# Substitutions in an antibody Fv directed at a GntR family regulator

The target is a DNA-binding GntR family transcriptional regulator from Actinomycetota, or possibly one domain of it. The site spans helices and loops, with a largely hydrophobic patch and several charged side chains.

Target sequence: MPATPIYQQIMADIRTKIANGDLKPGDKLPSISELTVAYNCSAEPVKMAIRMLNTLGELQGHQGRGVYVPTGSAPRSRPQAM

Starting Fv: VH: EVKLLESGPGLVQPSQTLSLTCTVSGFSLTSHGVSWVRQPPGKGLEWIAAIFIAGNKAYNSALKSRLSINRDTSKSQVFLKMNSLQTEDTAIYFCTRQYFSPNIEYWGPGTMVTVSS VL: DIQMTQSPPSLSASLGDKVTITCQASQDIDDRLAWYQQKPGKAPRQLIRYADRLMLGTPSRFSGSGSGRDFSFSISNVASEDIASYYCLQYHHGATFGAGTKLEIK

Here is the predicted structure of the unmutated complex.
Amino acid sequence: MPATPIYQQIMADIRTKIANGDLKPGDKLPSISELTVAYNCSAEPVKMAIRMLNTLGELQGHQGRGVYVPTGSAPRSRPQAM
Amino acid sequence: EVKLLESGPGLVQPSQTLSLTCTVSGFSLTSHGVSWVRQPPGKGLEWIAAIFIAGNKAYNSALKSRLSINRDTSKSQVFLKMNSLQTEDTAIYFCTRQYFSPNIEYWGPGTMVTVSS
Amino acid sequence: DIQMTQSPPSLSASLGDKVTITCQASQDIDDRLAWYQQKPGKAPRQLIRYADRLMLGTPSRFSGSGSGRDFSFSISNVASEDIASYYCLQYHHGATFGAGTKLEIK
């Protein structure tokens, strides 16, 4: 298997957990510090993964309140045309 | 379906080493971590140890010098060893699934360990 | 290590009462606190996580609140099936259970 950047591995894991229901709509993600322990990595790949998923609308951030799995949204399993 | 099942010796003598195995199914040990929790008869719950998805470990500091947690991801098994057993180590030992941290949702049925001469 | 002080150690309530259990952490744990119910002879069941978020299947008469160091768990309209021991768990750094609260119905 080719080496995958750690932030992409984190993104894939979070996506899988959302898709299979381990992370449910409205669930709060653990903090950066908790995720660095879980993935045994530094903070930067965790921050990158969360930032990318937030930009894609697969996670929803609220400054001072944390990061959440979006509620009421259709799954983002199909890319939009364009 | 997520399942966890503990197995162990039942009865052990003081000063011996406890060896427990947790066999899991319905998830991969590389996708979720596992914690061990114990409960002495008639008493409260005590978190003991965890192994995270990357294989790194955490221990209850009061017990750390006597504990070792390991896993075999290909066999879907987690192992707990506890050295220098004493009668106060008599408890039900639970294997549990955590998400990223010891936020525990799934529990095995537990296995009773009695430490007695 | 983070210590959790749970009070009271036991409660006796009548059906329909509201009861409240508290947990205090020795340091700030943000909202990384869960509440568990354990019926005699059974493994515990998670009722609440992130201090106030009910797990699927938890009756709405259960509630949790708090952040930082001080946390509360309440059962409104206590029913006979609520006879159990209740535990808080911090999962901010390692994990630590509170000592537990035994609820009895008179």

All structures and binding outcomes described here are computed rather than measured. Numbering is sequential along each chain, and binder residues are labelled heavy or light.

Initially, heavy Phe100 in CDR-H3 lies against target Lys17, Leu23, Pro30, Leu35, Ala38 and Tyr39. Heavy Arg97, light Arg49 and light Asp31 form salt bridges with target Asp22, Asp27 and Lys28, respectively.

## Round 1

Predicted binding strength for the heavy p.Phe52Asn / light p.Arg53Lys variant is far lower than for the starting design. Originally, heavy Phe52 in CDR-H2 covers target Val37 and Ala38, while light Arg53 in CDR-L2 contacts target Tyr68 and hydrogen-bonds to the Gly26 backbone. The variant cannot be placed reliably, and the two effects cannot be separated.

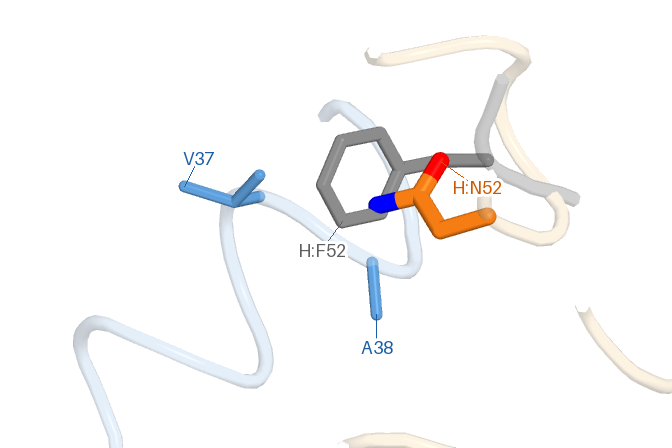
Heavy p.Phe52Asn beside target Val37 and Ala38, with the old side chain gray, the new one orange and target residues blue. Each close-up shows one of several predicted models, with close polar atoms joined by dashes; the discussion ignores those that don't recur across predictions.

## Round 2

With heavy p.Tyr99Phe / light p.Arg32Lys / light p.Tyr91Asp, computed affinity worsens sharply. Beforehand, heavy Tyr99 hydrogen-bonds to the target Asp22 backbone, light Arg32 pairs with target Glu34, and light Tyr91 grazes that glutamate. No dependable complex emerges. Repulsion between the new aspartate and target Glu34 is one possible cause.

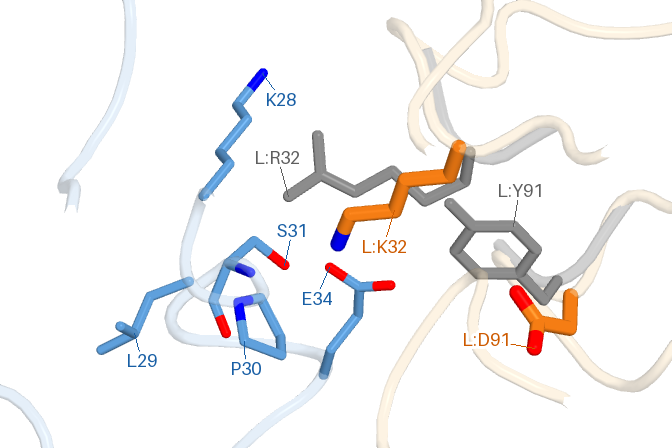
Light p.Arg32Lys / light p.Tyr91Asp, laid onto the earlier pose, near target Lys28, Ser31 and Glu34.

## Round 3

Heavy p.Ala54Met / light p.Arg32Thr / light p.Tyr91Arg undermines the modelled interaction. Heavy Met54 keeps contact with target Tyr39 and adds Asn40, but light Thr32 and light Arg91 only skim target Glu34. Threonine may be too short to engage that surface, although its effect is not isolated.

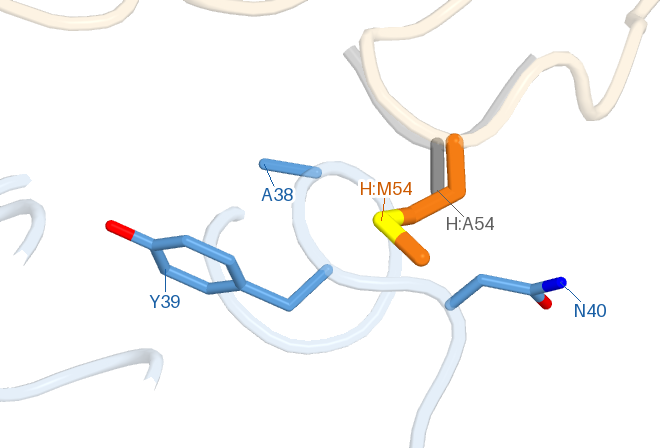
Heavy p.Ala54Met beside target Ala38, Tyr39 and Asn40.

## Round 4

Predicted binding after heavy p.Phe52Asp is far worse than that of the starting design, which remains the best design so far. The variant has no reliable placement. Target Val37 and Ala38 offer nonpolar side chains, which probably suit the original phenyl ring much better than a small, charged group.

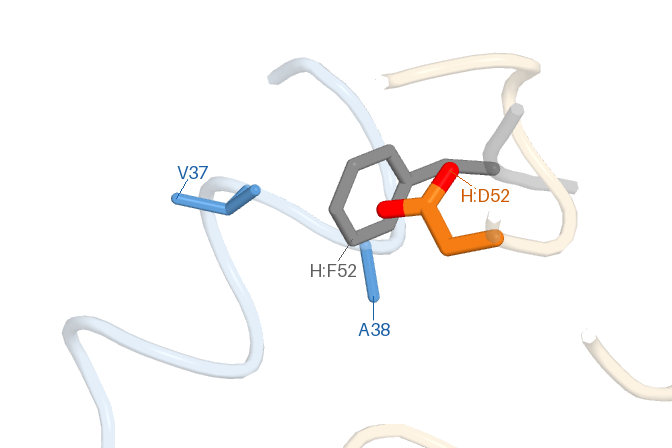
Heavy p.Phe52Asp beside target Val37 and Ala38.

## Round 5

Light p.Arg32Lys, in CDR-L1, appears beneficial to predicted binding and is carried forward. The arginine forms a salt bridge with target Glu34 but sits near the like charge of target Lys28. Lysine instead rests against target Glu34 and hydrogen-bonds to target Ser31 and Ser33, plausibly easing repulsion. Heavy Ser101 and light Tyr50 gain hydrogen bonds to target Glu34, although the tyrosine loses its bond to the target Lys28 backbone. The lysine alone therefore does not explain round 2.

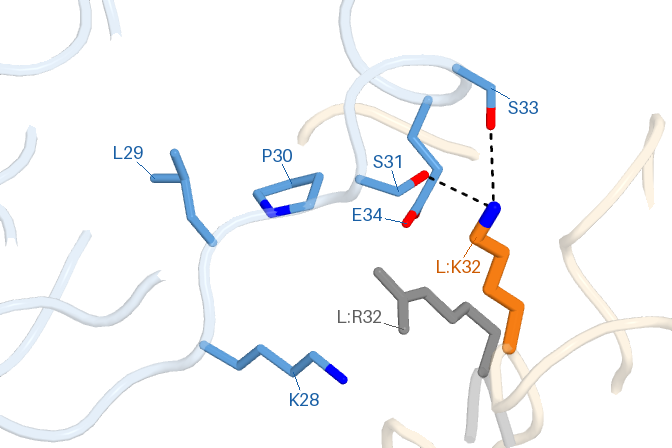
Light p.Arg32Lys among target Lys28, Ser31, Ser33 and Glu34.

## Round 6

Heavy p.Arg97Lys is predicted to be affinity-lowering and is discarded. The salt bridge from CDR-H3 to target Asp22 dwindles to a marginal contact. Since charge is conserved, the reach and forked geometry of arginine probably matter here.

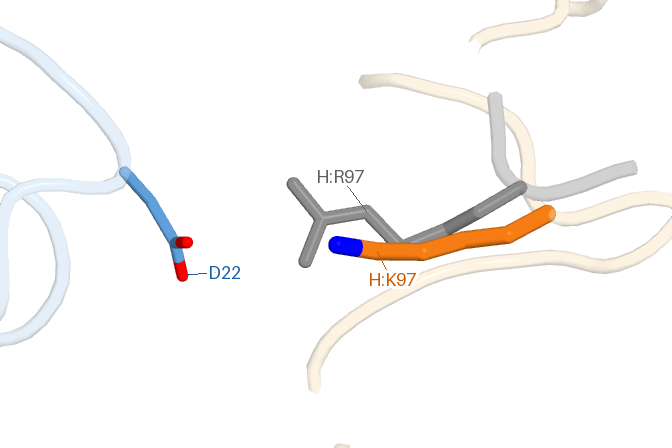
Heavy p.Arg97Lys beside target Asp22.

## Round 7

Modelled binding strength for light p.Tyr50Thr / light p.Arg53Tyr is far below that of the best design so far. Light Thr50 still meets target Lys28 but lacks the tyrosine's packing and hydrogen bond with target Glu34. Light Tyr53 hydrogen-bonds to target Asp27 in place of the Gly26 backbone and loses contact with target Tyr68. The new contacts apparently cannot offset the losses.

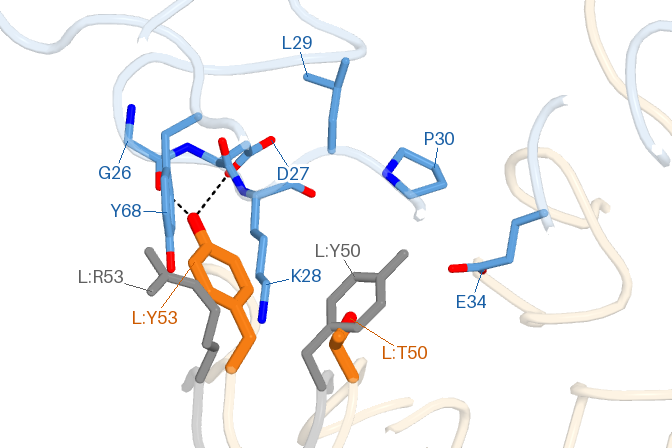
Light p.Tyr50Thr / light p.Arg53Tyr near target Gly26, Asp27, Lys28, Glu34 and Tyr68.

## Round 8

With light p.Tyr91Phe, expected affinity worsens greatly. This CDR-L3 ring moves from target Glu34 to Val37, the Fv shifts, and heavy His32 loses its packing against target Lys17 and Asp22. Only a hydroxyl is removed, suggesting that it helps orient the binder at this polar surface.

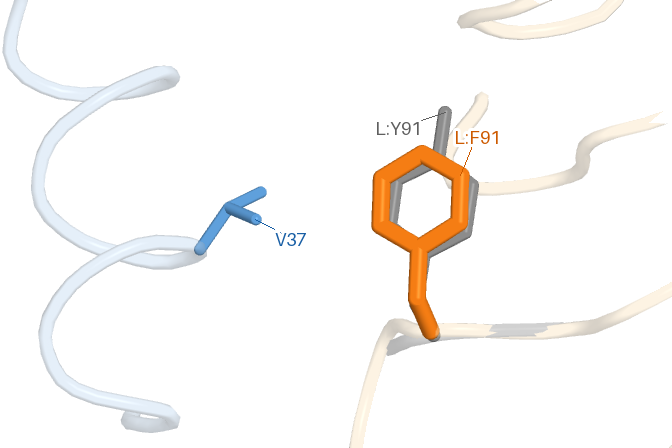
Light p.Tyr91Phe near target Val37, with the old binder laid onto the new pose.

## Round 9

Heavy p.Ile53Glu / heavy p.Ala54Tyr severely undermines the computed interaction. Replacing a loosely contacting isoleucine, heavy Glu53 forms a salt bridge with target Lys17 but approaches the like charge of target Asp13. Heavy Tyr54 retains contact with target Tyr39 but loses the backbone hydrogen bond to Ala38, and light Lys32 releases target Ser31 and Ser33. Repulsion and lost hydrogen bonds may both contribute.

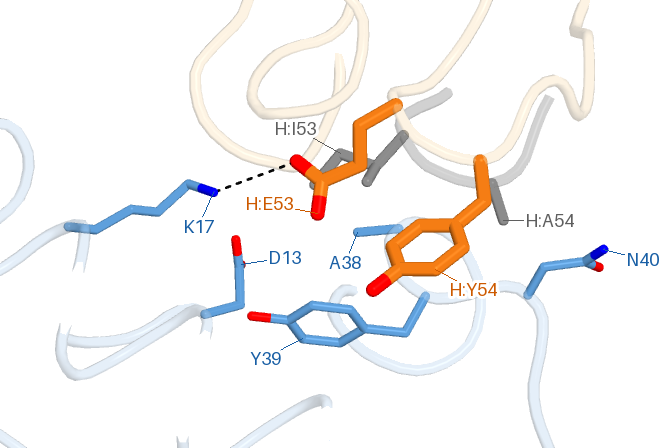
Heavy p.Ile53Glu / heavy p.Ala54Tyr near target Asp13, Lys17, Ala38 and Tyr39.

## Round 10

Predicted binding after heavy p.Ser31Gly / heavy p.Ala54Lys is better than that of the best design so far, and both substitutions are kept. Heavy Gly31 in CDR-H1 preserves the backbone hydrogen bond to target Lys17. Heavy Lys54 gives up the backbone bond to target Ala38, but lies along target Tyr39 and Asn40 and hydrogen-bonds to Gln9. Heavy His32 also gains a hydrogen bond to target Asp22. The lysine's long stem and polar tip offer a plausible explanation, but neither substitution is tested alone.

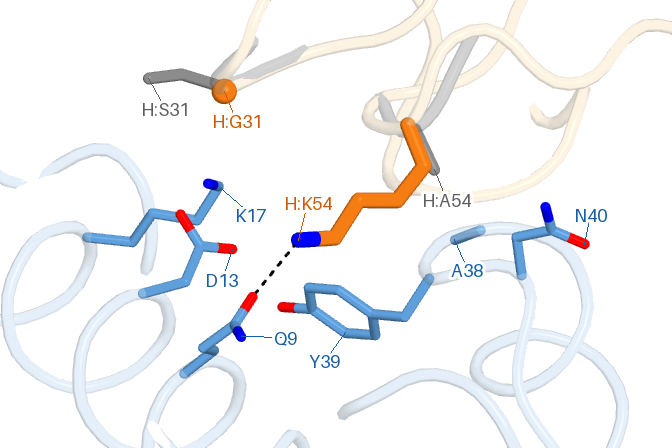
Heavy p.Ser31Gly / heavy p.Ala54Lys near target Gln9, Lys17, Tyr39 and Asn40.

## Round 11

Heavy p.Tyr99His appears detrimental to modelled binding. The tyrosine now covers target Leu23 and Pro30 and hydrogen-bonds to the target Lys28 backbone. Histidine retains only the proline contact, probably because its smaller ring cannot span the same surface.

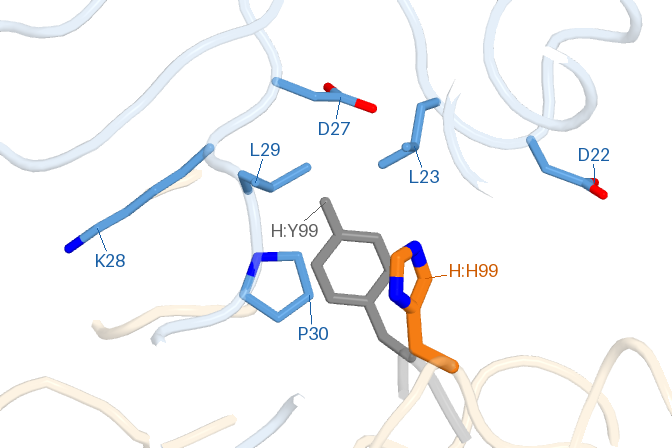
Heavy p.Tyr99His near target Leu23, Lys28 and Pro30.

## Round 12

Heavy p.Tyr99Phe / heavy p.Phe100Leu / heavy p.Ser101Phe is predicted to be strongly affinity-lowering. Heavy Phe99 lacks the bond to the target Lys28 backbone, heavy Leu100 retains only target Pro30, Leu35 and Tyr39, and heavy Phe101 loses the bond to target Glu34. The Fv shifts and light-chain hydrogen bonds break, suggesting that CDR-H3 helps position both chains.

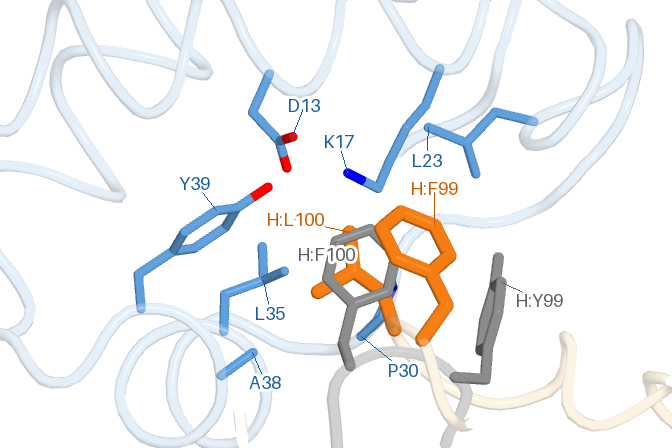
Heavy p.Tyr99Phe / heavy p.Phe100Leu near target Lys17, Leu23, Pro30, Leu35 and Tyr39.

## Round 13

Computed binding strength for light p.Leu33Val is about level with the best design so far. Neither side chain at this CDR-L1 position consistently touches the target, which fits the neutral result. Leucine is retained.

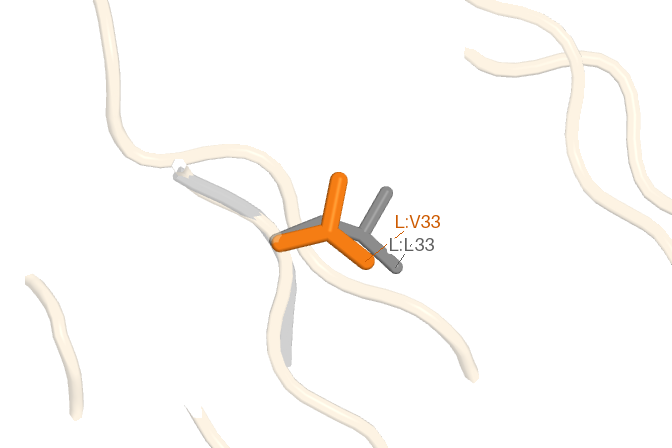
Light p.Leu33Val, with no target residue close enough to draw.

## Round 14

With heavy p.Phe100Ser / light p.Asp31Arg / light p.Arg49Ser, predicted affinity falls steeply. The substitutions remove the central aromatic ring, reverse the charge facing target Lys28 and eliminate the framework partner of target Asp27. No trustworthy complex results, and any of the three could contribute.

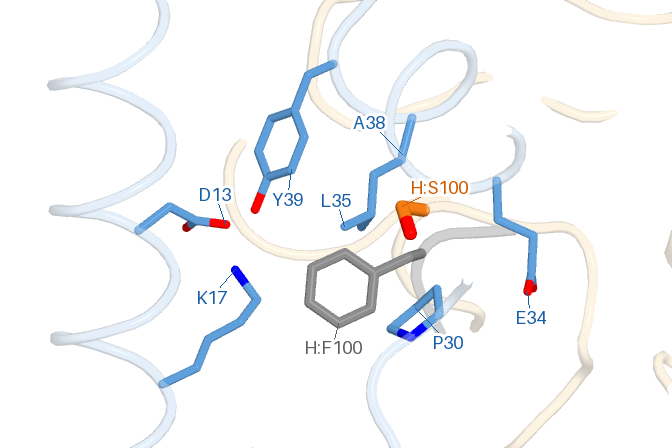
Heavy p.Phe100Ser, laid onto the earlier pose, near target Lys17, Pro30, Leu35, Ala38 and Tyr39.

## Round 15

Heavy p.Arg97His / light p.Asp31Glu greatly undermines the modelled interaction. Light Glu31 preserves the salt bridge to target Lys28, whereas heavy His97 loses the one to target Asp22, and heavy His32 also loses packing. Together with round 6, this points to the missing arginine as the likelier cause.

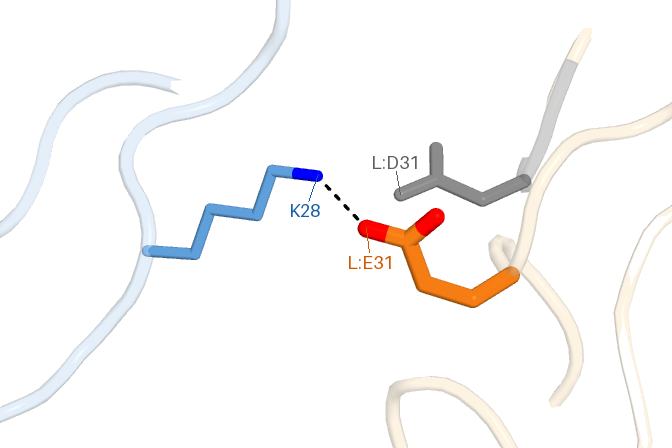
Light p.Asp31Glu beside target Lys28.

## Round 16

Expected binding after heavy p.Ser101Ala / light p.Arg53Ser is roughly on par with that of the best design so far, and the pair is not adopted. Heavy Ala101 loses the hydrogen bond to target Glu34, while light Ser53 relinquishes target Gly26, Lys28 and Tyr68. These contacts may be dispensable, or offset by new packing between heavy Ile53 and target Ala38.

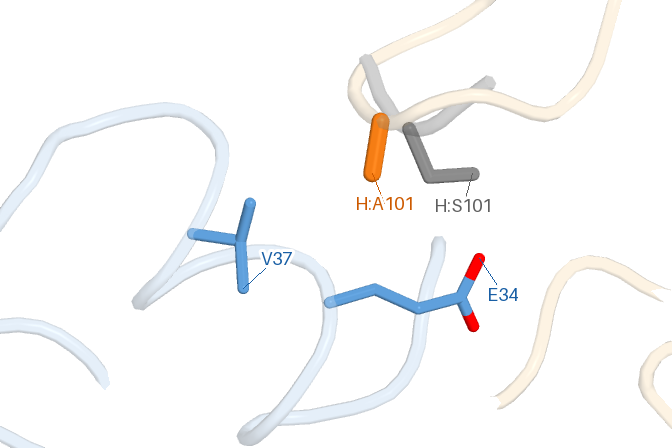
Heavy p.Ser101Ala beside target Glu34 and Val37.

## Round 17

Heavy p.Gln98Asn / heavy p.Ser101Ala / heavy p.Pro102Phe appears beneficial to predicted binding and is kept. Heavy Ala101 trades the hydrogen bond to target Glu34 for added packing against Val37, and heavy Ile53 gains packing and a backbone hydrogen bond with target Ala38. Heavy position 98 still makes no steady contact, and heavy Phe102 merely brushes target Val37. Direct contacts explain the gain only partly, and the loop's shape may also matter.

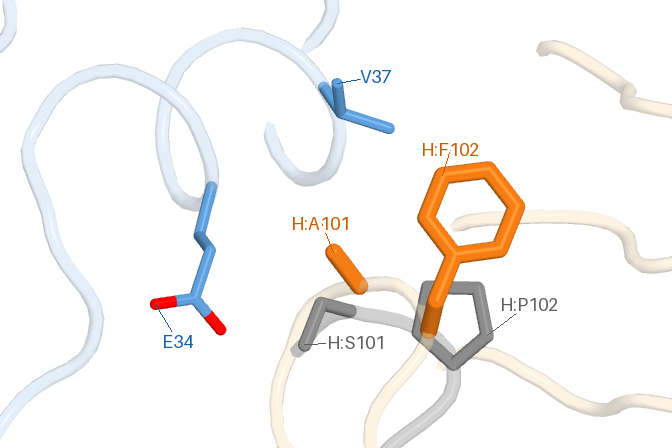
Heavy p.Ser101Ala / heavy p.Pro102Phe near target Glu34 and Val37.

## Final design

The best design overall comes from round 17 and carries heavy p.Ser31Gly / p.Ala54Lys / p.Gln98Asn / p.Ser101Ala / p.Pro102Phe with light p.Arg32Lys. Its predicted binding is far better than the starting design's, and its interface is modelled with confidence.

Final Fv: VH: EVKLLESGPGLVQPSQTLSLTCTVSGFSLTGHGVSWVRQPPGKGLEWIAAIFIKGNKAYNSALKSRLSINRDTSKSQVFLKMNSLQTEDTAIYFCTRNYFAFNIEYWGPGTMVTVSS VL: DIQMTQSPPSLSASLGDKVTITCQASQDIDDKLAWYQQKPGKAPRQLIRYADRLMLGTPSRFSGSGSGRDFSFSISNVASEDIASYYCLQYHHGATFGAGTKLEIK

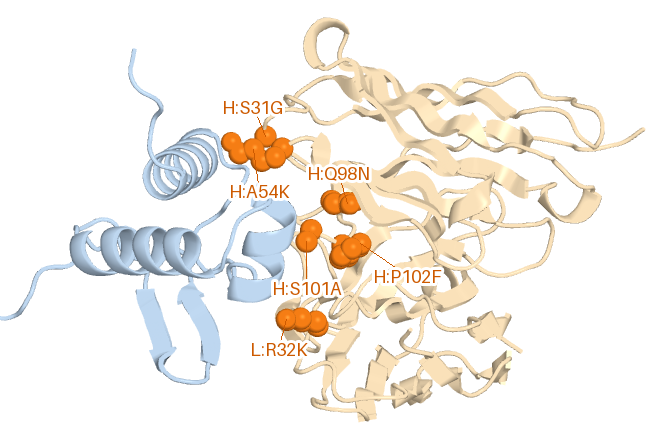
The final complex, with the target pale blue, the binder pale orange and side chains that differ from the start as orange spheres.

## What the target wants from a binder

The predictions favor aromatic rings over the nonpolar surface: heavy Phe100 at the center, heavy Phe52 on target Val37, and heavy Tyr99 across target Leu23 and Pro30. Around them, the favored designs keep complementary charges, with heavy Arg97 facing target Asp22, light Arg49 facing target Asp27 and light Asp31 facing target Lys28. Only the first of these pairs is tested alone.

Near target Glu34, the predictions favor light Lys32, Tyr50 and Tyr91, side chains that combine packing surface with a polar tip. Lysine at heavy position 54 and a small residue at heavy position 101 are supported only in combinations, while light positions 33 and 53 seem more tolerant.

The predictions disfavor small polar residues at heavy position 52, shorter side chains at heavy positions 97 and 99, and loss of the light Tyr91 hydroxyl. On less direct evidence, they also disfavor shrinking heavy Phe100 or light Tyr50, or placing an acidic side chain near target Asp13.